# Substitutions in a nanobody against a pentapeptide repeat protein

The target was a pentapeptide repeat-containing protein from Nitrospinaceae, possibly just one domain of it: MTVPGETQRQRAEANKSGLQKANLLGHDLRGADLEEADLSQANLRKSKLDGANLKRARLSGAALSTADLSGADLTGADLTQAELIGTRLQQARLCNATLHRATLSKADLTGADLTGADLSQVINLTCAQLASARVDKTTRLPDYIRLDWLTDTEFKCRDNKRRLDEP

The starting nanobody (VHH) was: QVQLQESGGGLVQAGGSLRLSCAASGSISSNNIMGWYRQAPGKQRELVAHSYTYGGAVYADSVKGRFTISRDNAKNTVYLQMNSLKPEDTAVYYCNAKVFRPGKPSENYWGQGTQVTVSS

Folding the sequences together gives this model.
């Protein structure tokens, strides 16, 4: 389904139901319409996905390390076991997204909306990351994170787990 | 097409305060990051603060504790409250909006700048 002169964004959009295991390393997918796309196990490392529509996309097992997802809409997306190491997620919408067992080491969650997100068993989440994002009482957290709510919007965060790379 | 209109600059003595505002008009989407940069003569433009639609802010280390960014999403307006001003804060302050749109790369828009001068 390749069309001559087609951009990487246009090609991905045209094939969005069949991008499982696709090699999209470093691809320019800015603003792409990938709603409900099947990107499971895709290689999206270093890709530019800022402003992309990924609502309800399947991203289970996807490699997203160092990708730019700033301002992307990941509402309801499945990021189970995704690798999000150093991923830019500033102002991403992650409302009701599933990040079960995802790795968030060094991901930038500043201004991201995590309301309703399932972060249970997320690997290497920090209190600093949570303090920079929008979180509410519906956000599910891994067992090593505890929030003590002071108001509906303010909390104290405690990290009770040794991280994989710390004594 | 987005237009950014800044106001509130001027001359102030060290230790004083100023409040900058920046109103965005035109085709601005609700998915945006608005903030302030500044540029002193002979220096590179530097980030001062960002404000995010869903809440939260980022500040340069040099202004933390003295400057506060806030926004009114209904008016697409961002404000910078600058307290305890120092001569080193003298610069042209630029409003910036990074706007995310379906089907397009993100876009950056800049205001014309407003001069802030802090006298010793």
């Amino acid at each position: 389904m390749t069309v001559p002169g087609e951009t990487q964004r246009q090609r991905a959009e045209a094939n969005k139901s069949g991008l499982q295991k696709a090699n999209l390393l470093g691809h320019d997918l800015r603003g792409a319409d990938l709603e409900e796309a099947d990107l499971s196990q895709a290689n999206l490392r270093k890709s530019k996905l800022d402003g992309a529509n990924l609502k309800r996309a399947r991203l289970s097992g996807a490699a997203l390390s160092t990708a730019d997802l700033s301002g992307a809409d990941l509402t309801g997306a499945d990021l189970t076991q995704a690798e999000l190491i150093g991923t830019r997620l500033q102002q991403a919408r992650l409302c009701n997204a599933t990040l079960h067992r995802a790795t968030l080491s060094k991901a930038d969650l500043t201004g991201a909306d995590l309301t309703g997100a399932d972060l249970s068993q997320v690997i290497n989440l920090t209190c600093a990351q949570l303090a920079s994002a929008r979180v509410d009482k519906t956000t599910r957290l891994p067992d090593y994170i505890r929030l003590d709510w002071l108001t509906d919007t303010e909390f104290k965060c405690r990290d009770n787990k040794r991280r994989l790379d710390e004594p | 097409q987005v237009q950014l209109q800044e106001s509130g600059g001027g001359l102030v003595q060290a230790g004083g305060s100023l409040r900058l505002s920046c109103a965005a008009s035109g085709s601005i989407s609700s998915n945006n990051i608005m903030g302030w940069y500044r540029q002193a003569p002979g220096k590179q433009r530097e980030l001062v603060a960002h404000s995010y639609t869903y809440g939260g802010a980022v500040y340069a280390d040099s202004v933390k504790g003295r400057f506060t960014i806030s926004r009114d999403n209904a008016k697409n307006t961002v404000y910078l409250q600058m307290n305890s001003l120092k001569p080193e804060d003298t610069a042209v302050y630029y409003c910036n909006a990074k706007v995310f749109r379906p089907g397009k790369p993100s876009e950056n828009y800049w205001g014309q700048g407003t001069q802030v001068t802090v006298s010793s």

The site lay mostly on the target's loops, where glycines sit among polar and charged side chains. Numbering here is sequential along each chain and follows no antibody scheme. All structures and binding changes below came from a computational model scoring predicted interfaces, and none was measured.

In the starting complex, the nanobody's Asn31, Asn32 and Ile33 in CDR1 and Tyr52, Thr53 and Tyr54 in CDR2 gathered around target Gln91. CDR3 lay across target Arg30, Gly31, Asp50, Gly51, Ser70 and Gly71. Each mutant was compared with the parent sequence, meaning the best design up to that point. All substitutions were in the nanobody.

## Thr53 to Ser

Changing Thr53 to Ser in CDR2 gave a mutant that was inferior by the score. The threonine's backbone had hydrogen-bonded to target Gln91, and the mutant could not be placed with confidence. Serine keeps that backbone and the hydroxyl, so the contact alone did not explain the result. The missing methyl group may have helped shape the loop in this background.

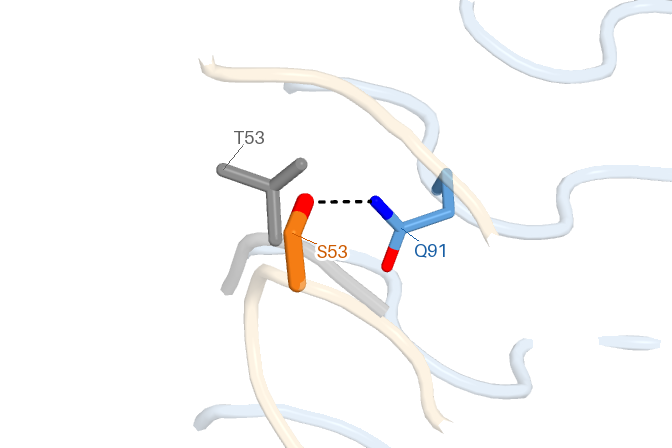
Thr53 to Ser beside target Gln91, with the old side chain in gray, the new one in orange and target residues in blue. These views use one predicted model apiece and draw its polar contacts as dashes; some don't hold up in repeat predictions, and the text doesn't count them.

## Phe100 to Leu and Gly103 to Asp

Phe100 to Leu with Gly103 to Asp was inferior by the score. In CDR3, the phenylalanine had rested on target Asp50, Gly51, Ser70 and Gly71, while Gly103 formed a main-chain hydrogen bond with target Gly31. No reliable pose emerged. Leucine lacks a flat face to lay against glycines, and aspartate restricts the backbone while adding charge near an acidic patch. Either could have been responsible.

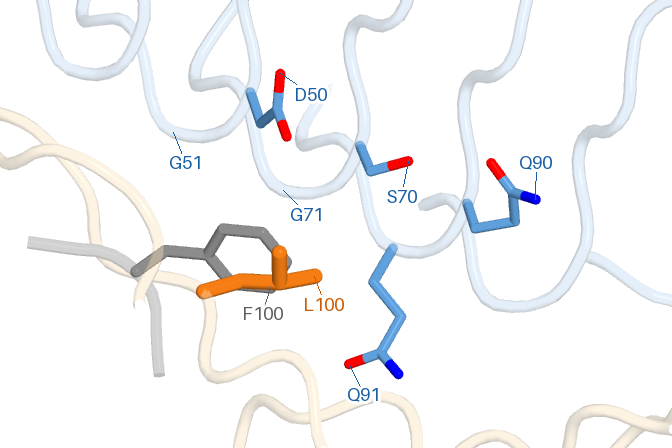
Phe100 to Leu near target Asp50, Gly51, Ser70 and Gly71.

## Lys104 to Asn

The mutant with Lys104 to Asn was inferior to the parent sequence by the score. This CDR3 lysine had only grazed target Arg30 and Gly31, yet its replacement left the binding mode uncertain. Such light contact explained little, though a positive charge may have been useful near the target's aspartates.

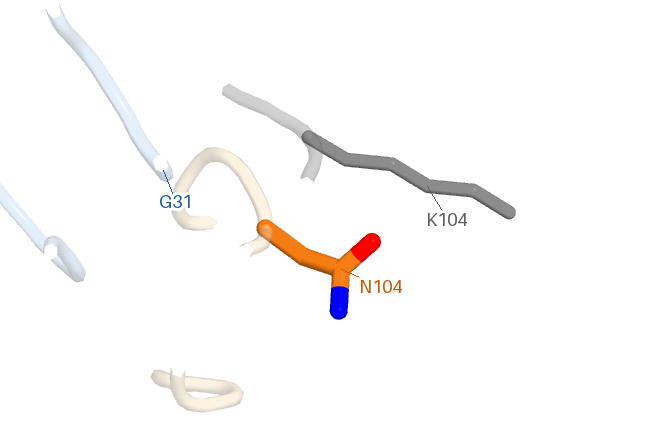
Lys104 to Asn beside target Gly31.

## Ser106 to Ala

By the score, Ser106 to Ala was inferior. The CDR3 serine had hydrogen-bonded to target Asp50, and the alanine mutant had no dependable pose. Alanine has no hydroxyl to offer a carboxylate, so losing that bond was a plausible cause.

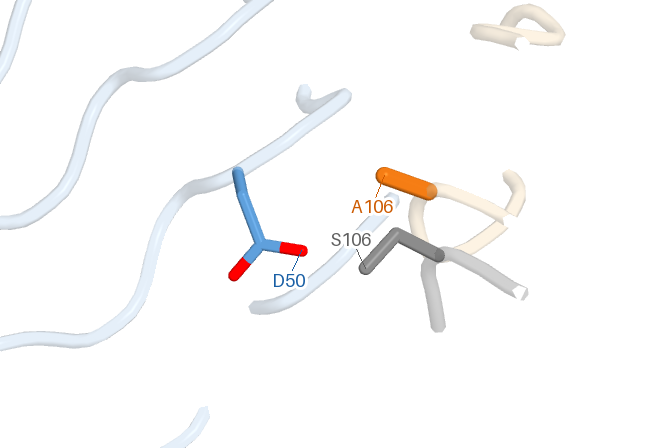
Ser106 to Ala beside target Asp50.

## Phe100 to Leu and Pro102 to Thr

Pairing Phe100 to Leu with Pro102 to Thr produced a mutant inferior by the score, and the starting design remained the parent sequence. Pro102, in CDR3, had barely reached target Gly31, whereas Phe100 had covered the patch around target Gly51 and Gly71. The new complex could not be modelled confidently. Both mutants carrying Leu100 had lost ground, which cast suspicion on leucine without isolating it.

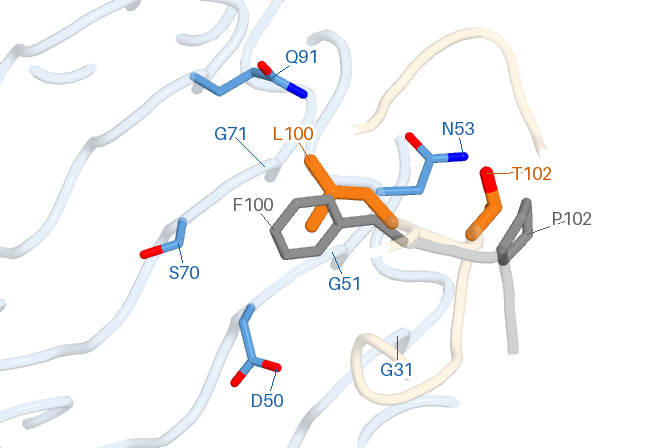
Phe100 to Leu and Pro102 to Thr, overlaid on the parent's pose near target Gly31, Asp50, Gly51, Ser70 and Gly71.

## Pro102 to Ser

Pro102 to Ser was superior by the score and gave the next parent sequence. Where proline had brushed target Gly31, serine sat against target Asp73 and hydrogen-bonded to it. A small hydrogen-bond donor suits an exposed carboxylate, and removing the proline ring may have let the loop reach it.

Other contacts moved too. The nanobody's Tyr54 gained a backbone hydrogen bond to target Gln91 and contact with target Gly111. Its Phe100 left target Asp50 and Gly51 for Gln91, and its Asn31 lost a bond to the backbone of target Gly71.

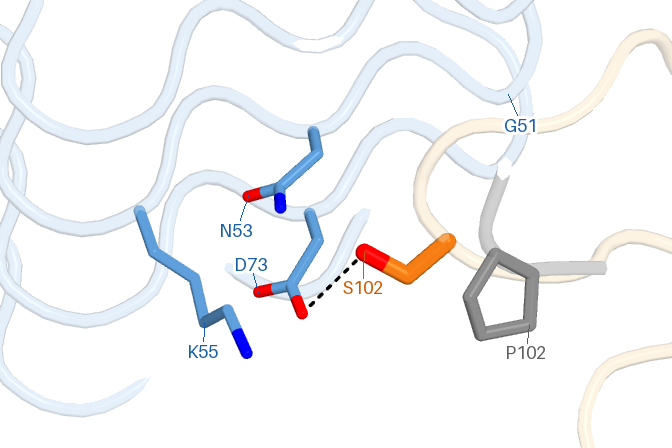
Pro102 to Ser, with the parent overlaid on the mutant's pose near target Gly51, Asn53, Lys55 and Asp73.

## Asn32 to Asp

With Asn32 to Asp, the mutant was far inferior by the score. This CDR1 residue had hydrogen-bonded to target Gln91 through its backbone, and no trustworthy pose remained after the substitution. Aspartate is nearly the same shape as asparagine, so the likely trouble was its negative charge or the loss of an amide donor that supported the loop.

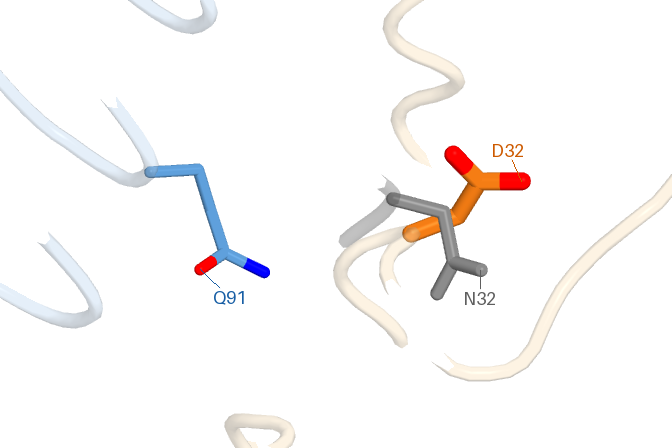
Asn32 to Asp beside target Gln91.

## Gly55 to Pro and Ser102 to Asp

Gly55 to Pro together with Ser102 to Asp was markedly inferior by the score. Gly55 in CDR2 had shared a main-chain hydrogen bond with target Gly111, and Ser102 had bonded to target Asp73. The mutant's placement was unresolved. Proline has no backbone NH and cannot adopt many of glycine's conformations, while Asp102 would have faced another carboxylate. Both were plausible liabilities, and their effects could not be separated.

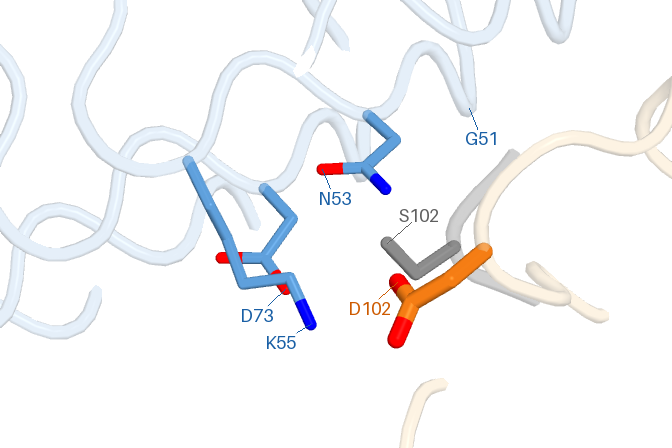
Ser102 to Asp, overlaid on the parent's pose near target Gly51, Asn53, Lys55 and Asp73.

## Tyr52 to Asp and Phe100 to His

The combination of Tyr52 to Asp and Phe100 to His was inferior by the score, and by a wide margin. Tyr52 had lain against target Gln90, Gln91, Thr110 and Gly111, and Phe100 against target Ser70, Gly71 and Gln91. The model found no convincing arrangement for the mutant. Two broad rings had given way to smaller, more polar groups, which probably covered the surface less well, although neither substitution could be blamed individually.

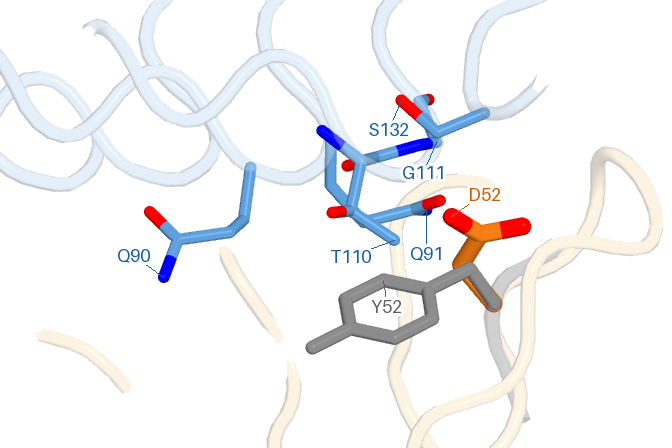
Tyr52 to Asp, overlaid on the parent's pose near target Gln90, Gln91, Thr110 and Gly111.

## Gly56 to Lys

Gly56 to Lys proved superior by the score and was carried forward. At this CDR2 position, glycine had just touched target Ser132, and lysine just touched target Ala131. Meanwhile, the nanobody's Tyr54 lost its packing and backbone hydrogen bond with target Gln91. These contacts did not account for the gain. A long, flexible side chain fits easily at the rim of an interface, and its positive charge may have complemented nearby acidic residues.

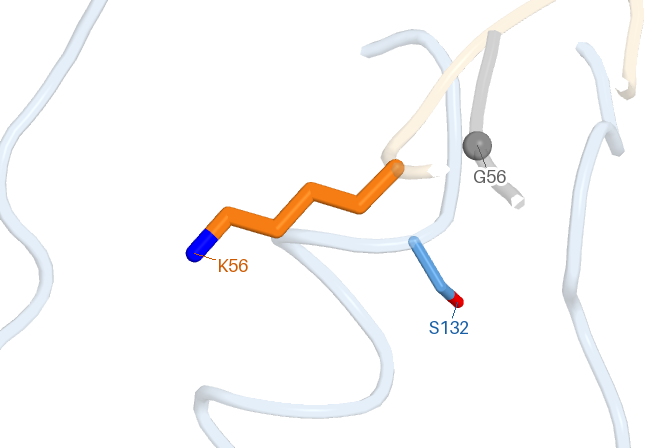
Gly56 to Lys beside target Ser132.

## Arg101 to Asn

The Arg101 to Asn mutant was superior by the score, so it became the parent sequence. The CDR3 arginine had made only glancing contact with target Gly51, and asparagine made similarly faint contact with target Gly31 and Gly51. No new bond at this position explained the improvement, though the shorter residue may have suited the loop's shape. Positive charge was evidently not favored everywhere.

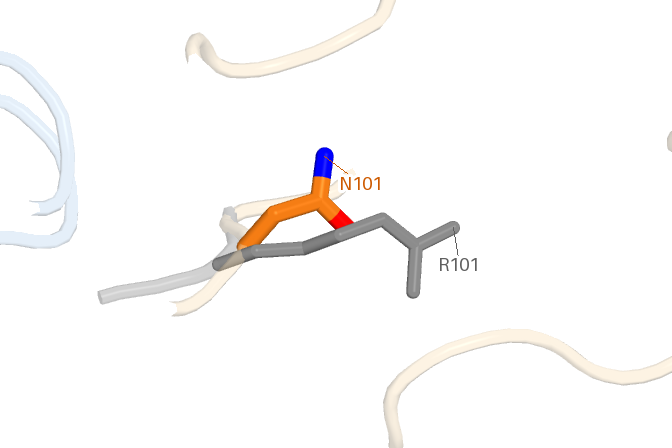
Arg101 to Asn, with the parent overlaid on the mutant's pose and no target residue close enough to be drawn.

## Thr53 to Ser and Tyr54 to Phe

Made together, Thr53 to Ser and Tyr54 to Phe were superior by the score, and both were kept. In the parent's model, Thr53 had packed against target Gln91 and bonded to it through both backbone and side chain. Serine retained the bonds without the packing. Tyr54 had contacted target Gln91, Arg93, Ala112, Asp113 and Arg134, with a hydrogen bond to Arg93. Phenylalanine gave up that bond and settled against target Gly111, Asp113 and Arg134.

Nearby, the nanobody's Tyr52 traded contact with target Gly111 for Gln90 and Gln91, and its Asn31 exchanged a bond to the backbone of target Gly71 for one to that of Gln91. Its Lys56 lost a salt bridge to target Glu154 that had been present in the parent's model.

The two slightly smaller side chains may have let CDR2 reseat around target Gln91. Ser53 alone had been inferior in the starting design and Phe54 was never tested alone, so the credit belonged to the pair in this background.

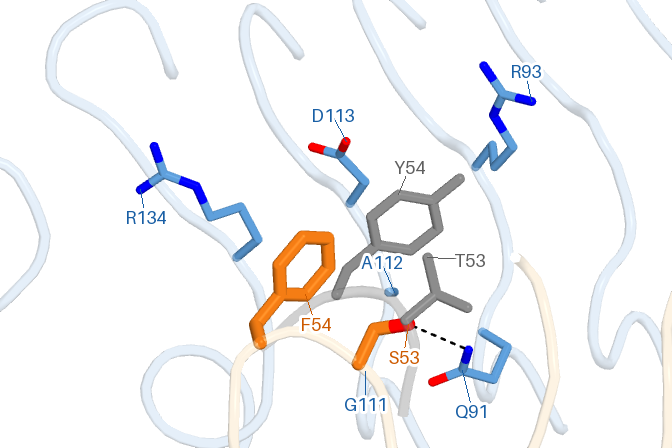
Thr53 to Ser and Tyr54 to Phe among target Gln91, Arg93, Gly111, Asp113 and Arg134.

## Tyr52 to His

By the score, Tyr52 to His was far inferior. Histidine still rested on target Gln91 and Thr110 but did not reach Gln90 as tyrosine had. The nanobody's Lys56 also lost its bond to the backbone of target Ala131 and its packing on Ser132, while its Pro105 gained contact with target Arg30 and Gly31. The smaller, more polar ring probably supported CDR2 less well, suggesting that aromaticity alone was insufficient here.

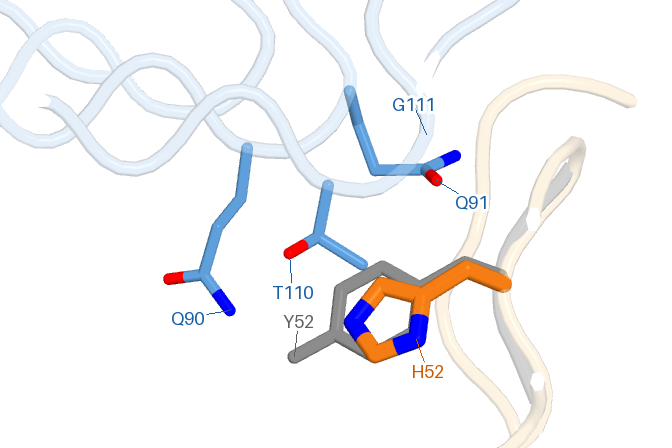
Tyr52 to His near target Gln90, Gln91, Thr110 and Gly111.

## Tyr52 to His and Gly103 to Arg

Combining Tyr52 to His with Gly103 to Arg gave a mutant greatly inferior by the score. The pose shifted, leaving His52 on target Thr110 and Gly111, away from Gln90 and Gln91. Gly103 had made a main-chain bond with target Gly51. Arg103 instead used its backbone to bond to target Arg9 and Gly31, and formed a salt bridge with target Asp33.

The nanobody's Phe100 regained target Asp50, but its Asn31 and Lys56 lost their bonds to the backbones of target Gln91 and Ala131, and its Phe54 left target Gly111. Since His52 had been very costly alone, arginine's own effect remained unclear. Its attractive new contacts did not rescue the mutant.

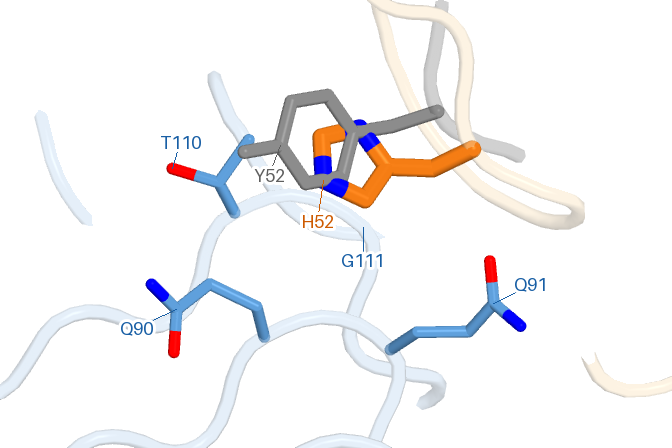
Tyr52 to His in the double mutant, near target Gln90, Gln91, Thr110 and Gly111.

## Phe54 to Asn

Phe54 to Asn left the mutant far inferior to the parent sequence by the score. Asparagine kept contact with target Gly111 and bonded to the backbone of target Ser132, but no longer packed against target Asp113 and Arg134. In CDR3, Lys104 lost its main-chain bond with target Gly31, while Pro105 gained contact with target Arg30. A ring can cover the flat guanidinium group and aliphatic stem of an arginine, and the new hydrogen bond apparently could not make up for that surface.

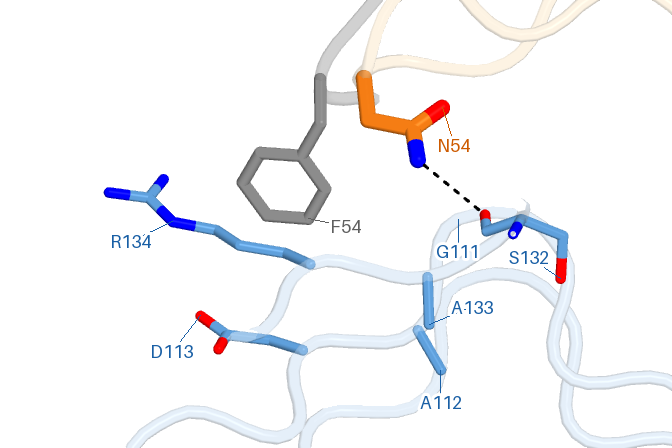
Phe54 to Asn near target Gly111, Asp113, Ser132 and Arg134.

## The resulting design and what the target favored

The best design overall carried Thr53 to Ser, Tyr54 to Phe, Gly56 to Lys, Arg101 to Asn and Pro102 to Ser. It was far superior to the start by the score, with a confidently predicted interface.

Its sequence was: QVQLQESGGGLVQAGGSLRLSCAASGSISSNNIMGWYRQAPGKQRELVAHSYSFGKAVYADSVKGRFTISRDNAKNTVYLQMNSLKPEDTAVYYCNAKVFNSGKPSENYWGQGTQVTVSS

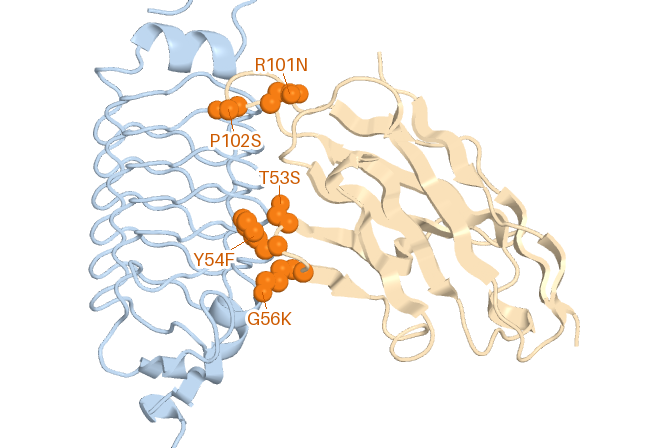
The whole final complex, with the target in pale blue, the nanobody in pale orange and the side chains that differ from the start as orange spheres.

The predictions favored an interface centered on target Gln91. The nanobody's Asn31, Asn32 and Ser53 hydrogen-bonded to it, while Ile33, Tyr52 and Phe100 packed around it. Large aromatic side chains were preferred at nanobody position 52, over target Gln90 and Thr110, and at position 54, over target Gly111, Asp113 and Arg134. Phe100, over target Ser70 and Gly71, also looked worth keeping, although it was never changed alone.

Around that core, the predictions favored serine at nanobody position 102, near target Asp73, asparagine at 101, and the serine already at 106. Lysine suited position 56, beside target Ala131 and Ser132, and position 104. In the final model, the nanobody's Lys98 formed a salt bridge with target Asp50, and its Gly103 and Lys104 made main-chain bonds to target Gly51 and Gly31.

The clearest things to avoid were smaller polar replacements for the rings at nanobody positions 52 and 54, and aspartate at 32. Every mutant that introduced an aspartate was inferior by the score, though only Asp32 was tested alone. Above all, the predictions favored keeping broad aromatic coverage, and a new hydrogen bond or salt bridge did not compensate for losing it.